Mutating a nanobody against the STAP-2 SH2 domain

The target was the SH2 domain of mouse signal-transducing adaptor protein 2 (STAP-2).

Target sequence: WCFLQVSRLEAQLLLERYPECGNLLLRPGGDGKDSVSVTTRQILNGSPVVKHYKVKRAGSKYVIDVEDPFSCPSLEAVVNYFVTHTKRALVPFLLDE

Starting nanobody, numbered sequentially along the chain: QVQLVESGGGLAQAGGSLRLSCAASGRTRIILQNAWFRQPPGKEREFVAAGGVLIDVTYYADSVKGRFTISRDNAKNTVYLQMNSLKPEDTAVYYCAASQSSLSLPEESFKYWGQGTQVTVSS

Predicted structure:
């Protein structure tokens, strides 16, 4: 599944090197806590755009740190949020097993 | 699956050099970090060196720092350990290991292992 133990820079490099594998992945946050980050890559207006989103832990829930925060009961729900709200323009990144 | 095969072990004299190789085959693009571990006679296996696949970040055990160098040839899917200024205490079975994580160095984070190659350093 698309939660990879990689840094922010490595996440960007993976999405850049293997665009056929997907364009959405989760990774550990850089703050040393149980935080999670989402890294995405899309071609917008002919240019590649890489974005990083924070997912804060709030008790047993995950809160996506965007303009209208969204609370998720699981990391799978976080992935589904990004897939759904982009009308499936974002696809979970899977290195070929 | 990923298969790892070590080569290049053998006998060396103190002060000498050896270069170990670790050839990877199979689903190698899932490898995000490579490492070398060693098991000295009668001791537990210990960390020697690690290097990232996507970013050239390396780590070394204090006992080998400045003497050993981990490197890779991506075209050959091969990782190397250059061992210089060898000492008798470097005598061990050396294992190549690989992980799907670039963020963790503990032995248990490495999922794929080679069979090991013996290095013996005489005084």
């Amino acid at each position: 599944w698309c939660f990879l133990q990689v840094s922010r820079l490595e996440a960007q490099l993976l999405l850049e090197r293997y665009p056929e594998c997907g364009n959405l992945l989760l990774r550990p946050g850089g703050d040393g806590k149980d935080s999670v980050s989402v890294t995405t890559r899309q071609i917008l207006n002919g240019s590649p755009v890489v974005k990083h989103y924070k997912v804060k832990r709030a008790g047993s829930k995950y809160v996506i740190d965007v303009e209208d925060p969204f609370s998720c009961p699981s990391l799978e729900a976080v992935v589904n949020y990004f897939v759904t709200h982009t009308k499936r323009a974002l696809v979970p990144f899977l290195l070929d097993e | 699956q990923v298969q790892l095969v070590e080569s290049g072990g053998g006998l060396a004299q103190a002060g000498g050099s050896l270069r170990l190789s670790c050839a990877a085959s199979g689903r190698t693009r899932i490898i995000l970090q490579n490492a070398w571990f060693r098991q000295p006679p009668g001791k537990e296996r210990e960390f020697v060196a690690a290097g990232g696949v996507l970013i050239d970040v390396t780590y070394y055990a204090d006992s080998v720092k400045g003497r050993f160098t981990i490197s890779r040839d991506n075209a050959k899917n091969t990782v190397y350990l250059q061992m210089n200024s060898l000492k008798p205490e470097d005598t061990a079975v050396y294992y190549c290991a690989a992980s799907q994580s670039s963020l963790s160095l503990p032995e248990e984070s490495f999922k794929y292992w080679g069979q090991g190659t013996q290095v013996t350093v005489s005084s």

All structures and binding effects below are computed predictions, and none was measured.

Mutant 1. The nanobody with L103N was predicted to bind less avidly than the reference, which at this point was the starting design. L103, in CDR3, had rested against the target's Q5, V6 and S7 loop and the strand residue P28. With asparagine, the model gave no reliable bound structure. A shorter, polar side chain was probably a poor substitute for leucine against the nonpolar V6 and P28.

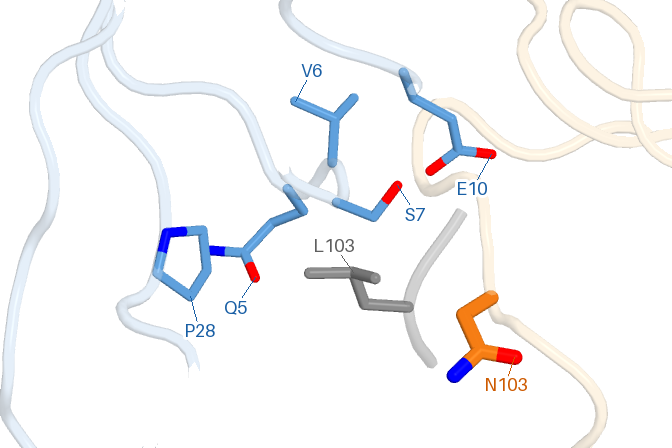
L103N near target Q5, V6, S7, E10 and P28, with the old side chain in gray, the new one in orange and target residues in blue. Dashes in these pictures mark polar contacts in a single prediction; the discussion ignores those that don't recur across predictions.

Mutant 2. Given L32K, the variant was expected to fall far short of the reference in binding. L32, in CDR1, had only grazed the target's V6 and L14, and the lysine version could not be placed with confidence. Both neighbors are hydrophobic, so the likely trouble was a charge in a spot that offered it little compensation.

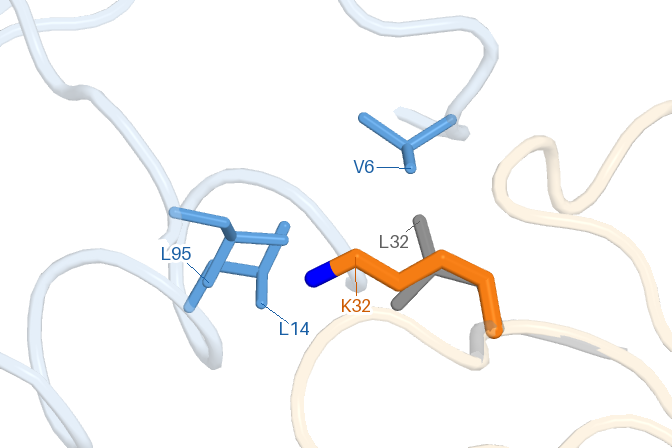
L32K laid onto the earlier design's pose, with target V6, L14 and L95.

Mutant 3. With R29V, the nanobody was expected to bind about as tightly as the reference. R29, in CDR1, had leaned on the target's Y18 and formed a salt bridge with E20. Valine lost both and just brushed target D96, but the binder's neighboring I30 picked up contacts with target Y18, F93 and L95. That hydrophobic packing may have offset the missing ion pair. With no net gain, R29 stayed.

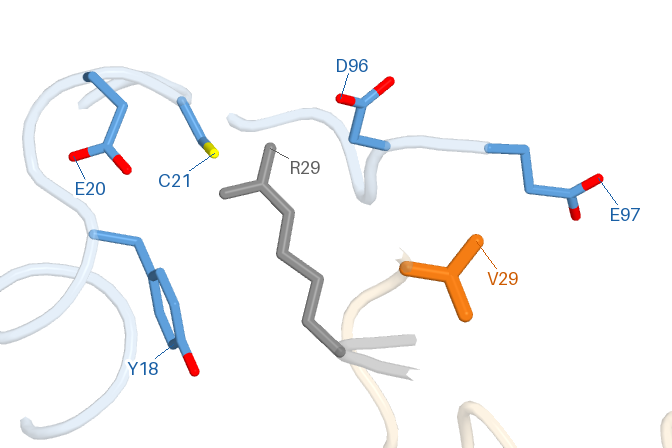
R29V with target Y18, E20, C21, D96 and E97.

Mutant 4. When S101R was applied, predicted binding went down. S101, in CDR3, had sat against the target's Q5, whereas the arginine mutant had no trustworthy binding geometry. A long, charged side chain may have been hard to accommodate beside that loop, though there were no dependable new contacts to check this against.

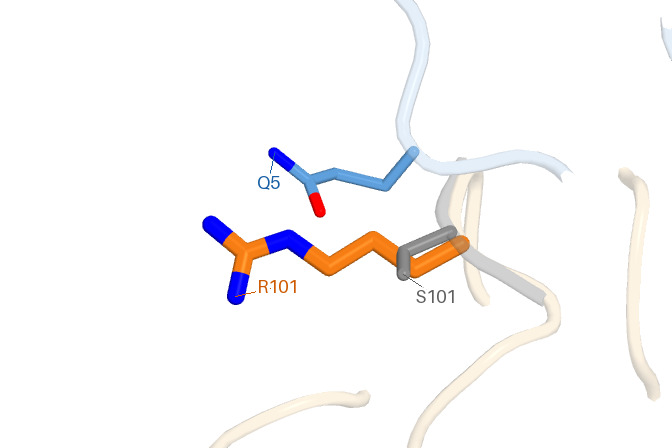
S101R beside target Q5.

Mutant 5. The nanobody with L103K was predicted to bind less avidly than the reference. Leucine's packing on target Q5, V6, S7 and P28 gave way to an uncertain pose. Lysine has a sizable hydrocarbon stretch, but it is unbranched and ends in a charge. As with asparagine, the result suggested that this patch preferred a fully nonpolar partner.

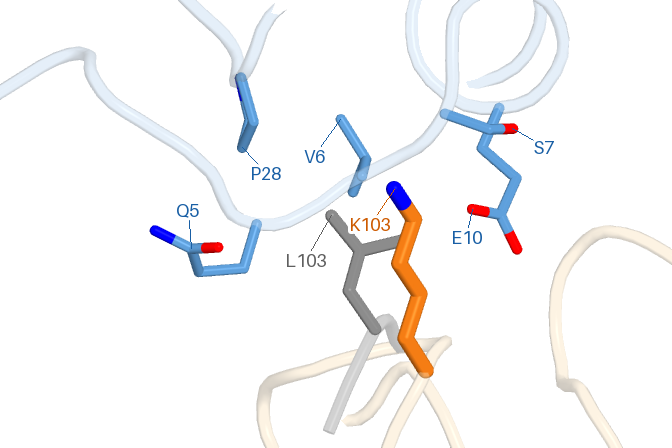
L103K with target Q5, V6, S7, E10 and P28.

Mutant 6. Given L103Y, the variant was expected to bind less well than the reference. Tyrosine offered plenty of nonpolar surface for the patch that leucine had covered, from target Q5 through S7 and across to P28, yet no convincing complex emerged. Its large, flat ring and hydroxyl may not have fitted a space that suited a branched aliphatic group.

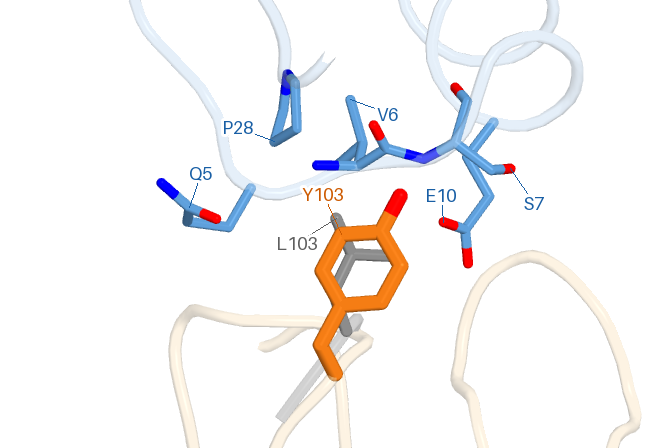
L103Y with target Q5, V6, S7, E10 and P28.

Mutant 7. With L103V, the nanobody was expected to bind less tightly. Valine still packed against the target's Q5 and V6 but no longer reached S7 or P28. It kept leucine's nonpolar character while being one carbon shorter, so reach appeared to matter too. Together, the four replacements pointed to a need for both leucine's chemistry and its shape.

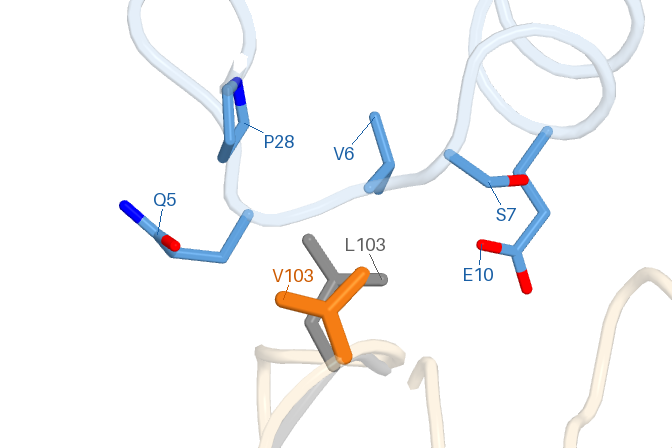
L103V with target Q5, V6, S7, E10 and P28.

Mutant 8. On introducing L54P, predicted binding dropped sharply. L54, in CDR2, had lain against E10 and L14 on a target helix, and the proline mutant had no credible docked arrangement. Proline has less reach, lacks a backbone NH and restricts the chain's conformation. Lost packing, a distorted CDR2 or both could have been responsible.

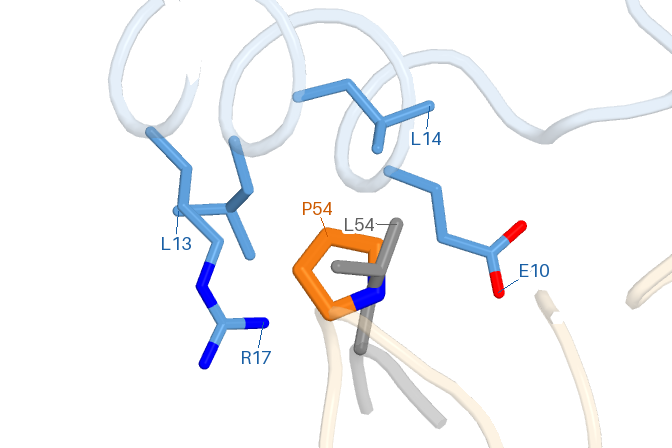
L54P with target E10, L13, L14 and R17.

Mutant 9. The nanobody with S102Y was predicted to bind far less avidly than the reference. S102, in CDR3, had made three hydrogen bonds: one from main chain to main chain with the target's Q5, another to the Q5 backbone, and one to target E10. With tyrosine, the binding mode was unresolved. Its hydroxyl sits at the far end of a bulky ring, so it probably could not stand in for serine's at such close quarters.

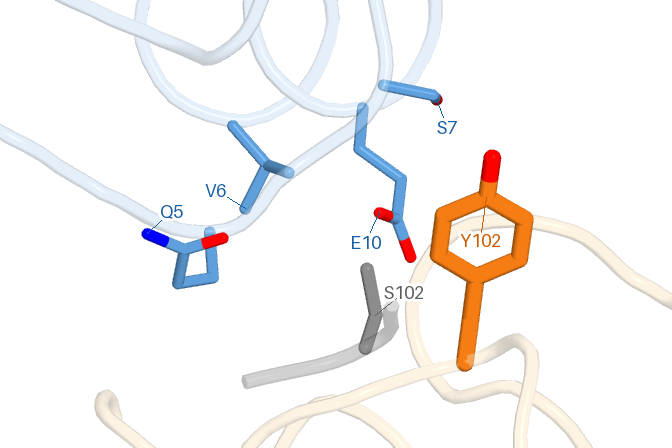
S102Y with target Q5, V6, S7 and E10.

Mutant 10. Given S101H, the variant was expected to roughly equal the reference in binding. Histidine kept serine's contact with target Q5 and added a hydrogen bond to its backbone, but the binder's S102 lost one to that same backbone. Elsewhere, binder I30 and L32 gained packing on target L95 and L14, respectively. It looked like an even trade, and the mutation was not kept.

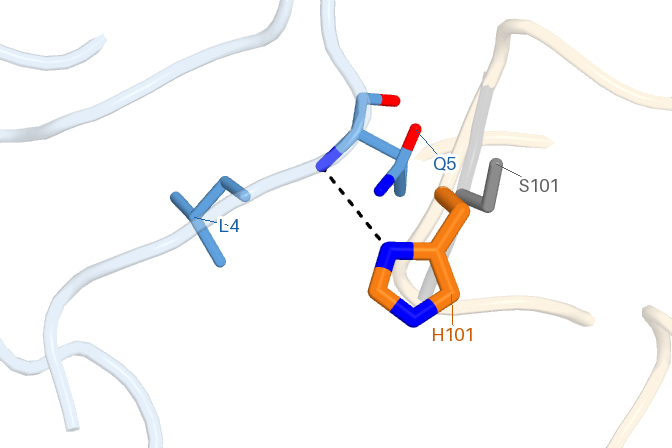
S101H with target L4 and Q5.

Mutant 11. With S101V, the nanobody was expected to bind more weakly. Valine packed on the target's Q5 just as serine had, so the contacts did not explain the decline. Since histidine had been tolerated, size alone was an unlikely cause. The position may have preferred a polar group, or disliked branching so near the backbone.

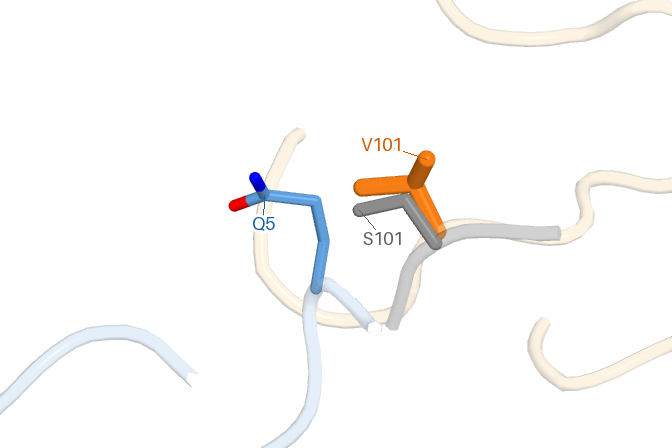
S101V beside target Q5.

Mutant 12. When S102T was applied, predicted binding went up, and this mutant became the reference. Threonine kept the main-chain pairing with target Q5 and the hydrogen bond to E10. The second bond to the Q5 backbone was absent in this model, but the residue now also packed against E10. Binder I30, L32 and I55 gained contacts with target L95, L14 and L13, respectively. Threonine plausibly helped by adding a methyl group while keeping a hydroxyl close to the backbone.

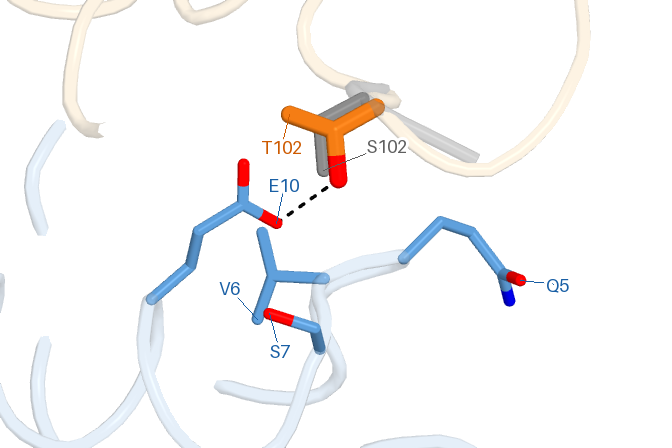
S102T with target Q5, V6, S7 and E10.

Mutant 13. The nanobody with T102F was predicted to bind much less avidly than the new reference. Threonine had hydrogen bonded to target Q5 and E10 and packed on the latter, while phenylalanine left the model without a dependable pose. It combined bulk with a side chain unable to donate a hydrogen bond to the glutamate. This echoed tyrosine and suggested there was little room for a ring.

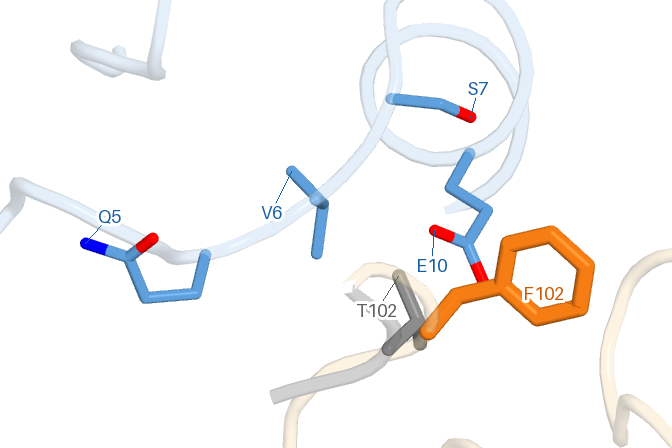
T102F with target Q5, V6, S7 and E10.

Mutant 14. Given T102P, the variant was expected to lag far behind the reference in binding. No well-defined complex replaced the one in which threonine had engaged target Q5 and E10. Proline is compact, but it has neither a hydroxyl nor a backbone NH, and it constrains the loop. It probably could not support the same hydrogen bonding.

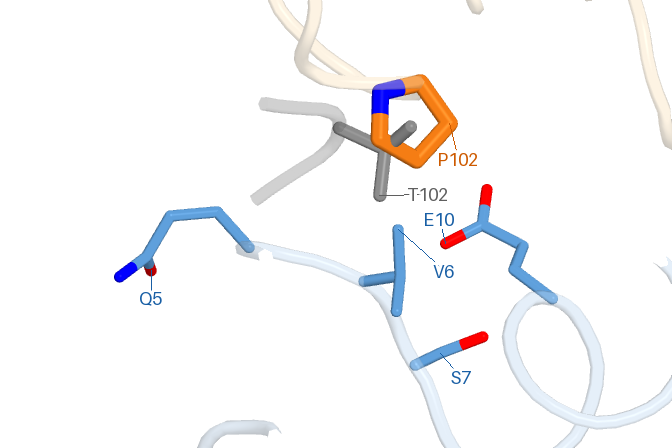
T102P with target Q5, V6, S7 and E10.

Mutant 15. With S101N, the nanobody was expected to bind more tightly, and the reference now carried S101N+S102T. Asparagine packed on target Q5 as serine had, and binder I55 lost its contact with target L13, so the contacts offered no clear reason for the gain. A preference for neutral polar residues would fit serine, histidine and asparagine faring better than arginine or valine, although only asparagine was tried alongside T102.

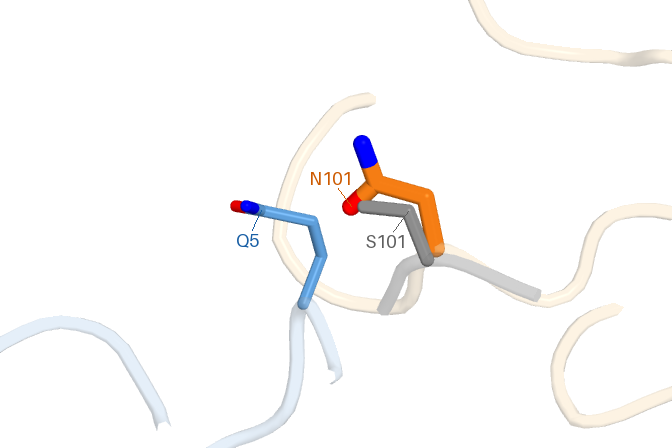
S101N beside target Q5.

Mutant 16. On adding R27Y, predicted binding rose, and the mutation joined the reference. R27, in CDR1, had hydrogen bonded to the backbone of target D96. Tyrosine bonded to the backbone of L95 instead and packed against D96 and E97, while binder R29 gave up its own hydrogen bond to the L95 backbone. Despite the acidic neighbors, a positive charge was not required here. The ring's broader contact with the target's C-terminal loop may have been worth more.

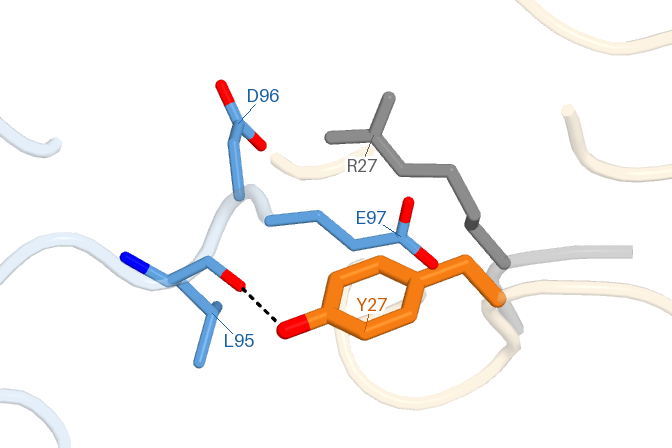
R27Y with target L95, D96 and E97.

Mutant 17. The nanobody with T102V was predicted to bind far less avidly than the reference. In that reference, T102 made both hydrogen bonds to the target's Q5 backbone, and it bonded to and packed on E10. Valine kept the main-chain pairing and packed on target V6 and E10, while binder L54 gained a contact with target L13, but the other two hydrogen bonds disappeared. Valine has nearly threonine's shape, with a methyl in place of the hydroxyl, so this was the clearest sign that the hydroxyl mattered more than extra packing.

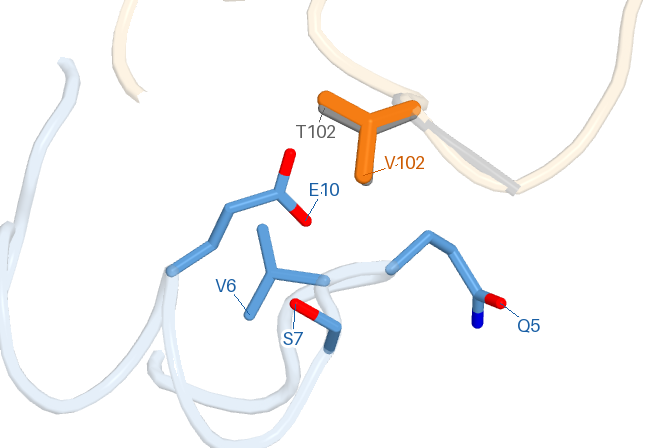
T102V with target Q5, V6, S7 and E10.

The best design overall was mutant 16, carrying R27Y+S101N+S102T. It was predicted to bind far better than the starting nanobody, and its interface was modeled with confidence.

Final sequence: QVQLVESGGGLAQAGGSLRLSCAASGYTRIILQNAWFRQPPGKEREFVAAGGVLIDVTYYADSVKGRFTISRDNAKNTVYLQMNSLKPEDTAVYYCAASQNTLSLPEESFKYWGQGTQVTVSS

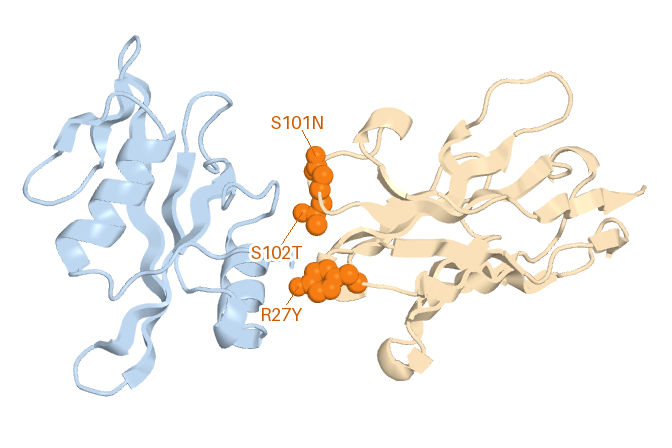
The whole final complex, with the target in pale blue, the nanobody in pale orange and side chains that differ from the start as orange spheres.

For this target, the predictions favored a closely fitted CDR3. Binder position 102 called for a small side chain with a hydroxyl, preferably threonine, to hydrogen bond with target E10 and the Q5 backbone. Position 103 did best with leucine spanning target Q5, V6, S7 and P28. At 101, a neutral polar residue beside target Q5 was preferred, with asparagine ahead.

Around that core, the models favored leucines at binder positions 32 and 54, against target L14 and L95 and against target E10, L14 and R17, respectively, though each was tested with only one substitute. Tyrosine at 27 suited the target's L95 to E97 stretch. Binder I30 and I55 added packing but were never varied, and the salt bridge from binder R29 to target E20 appeared replaceable. The predictions argued against rings or loss of the hydroxyl at 102, polar, aromatic or shorter residues at 103, arginine or valine at 101, lysine at 32, and proline at 54.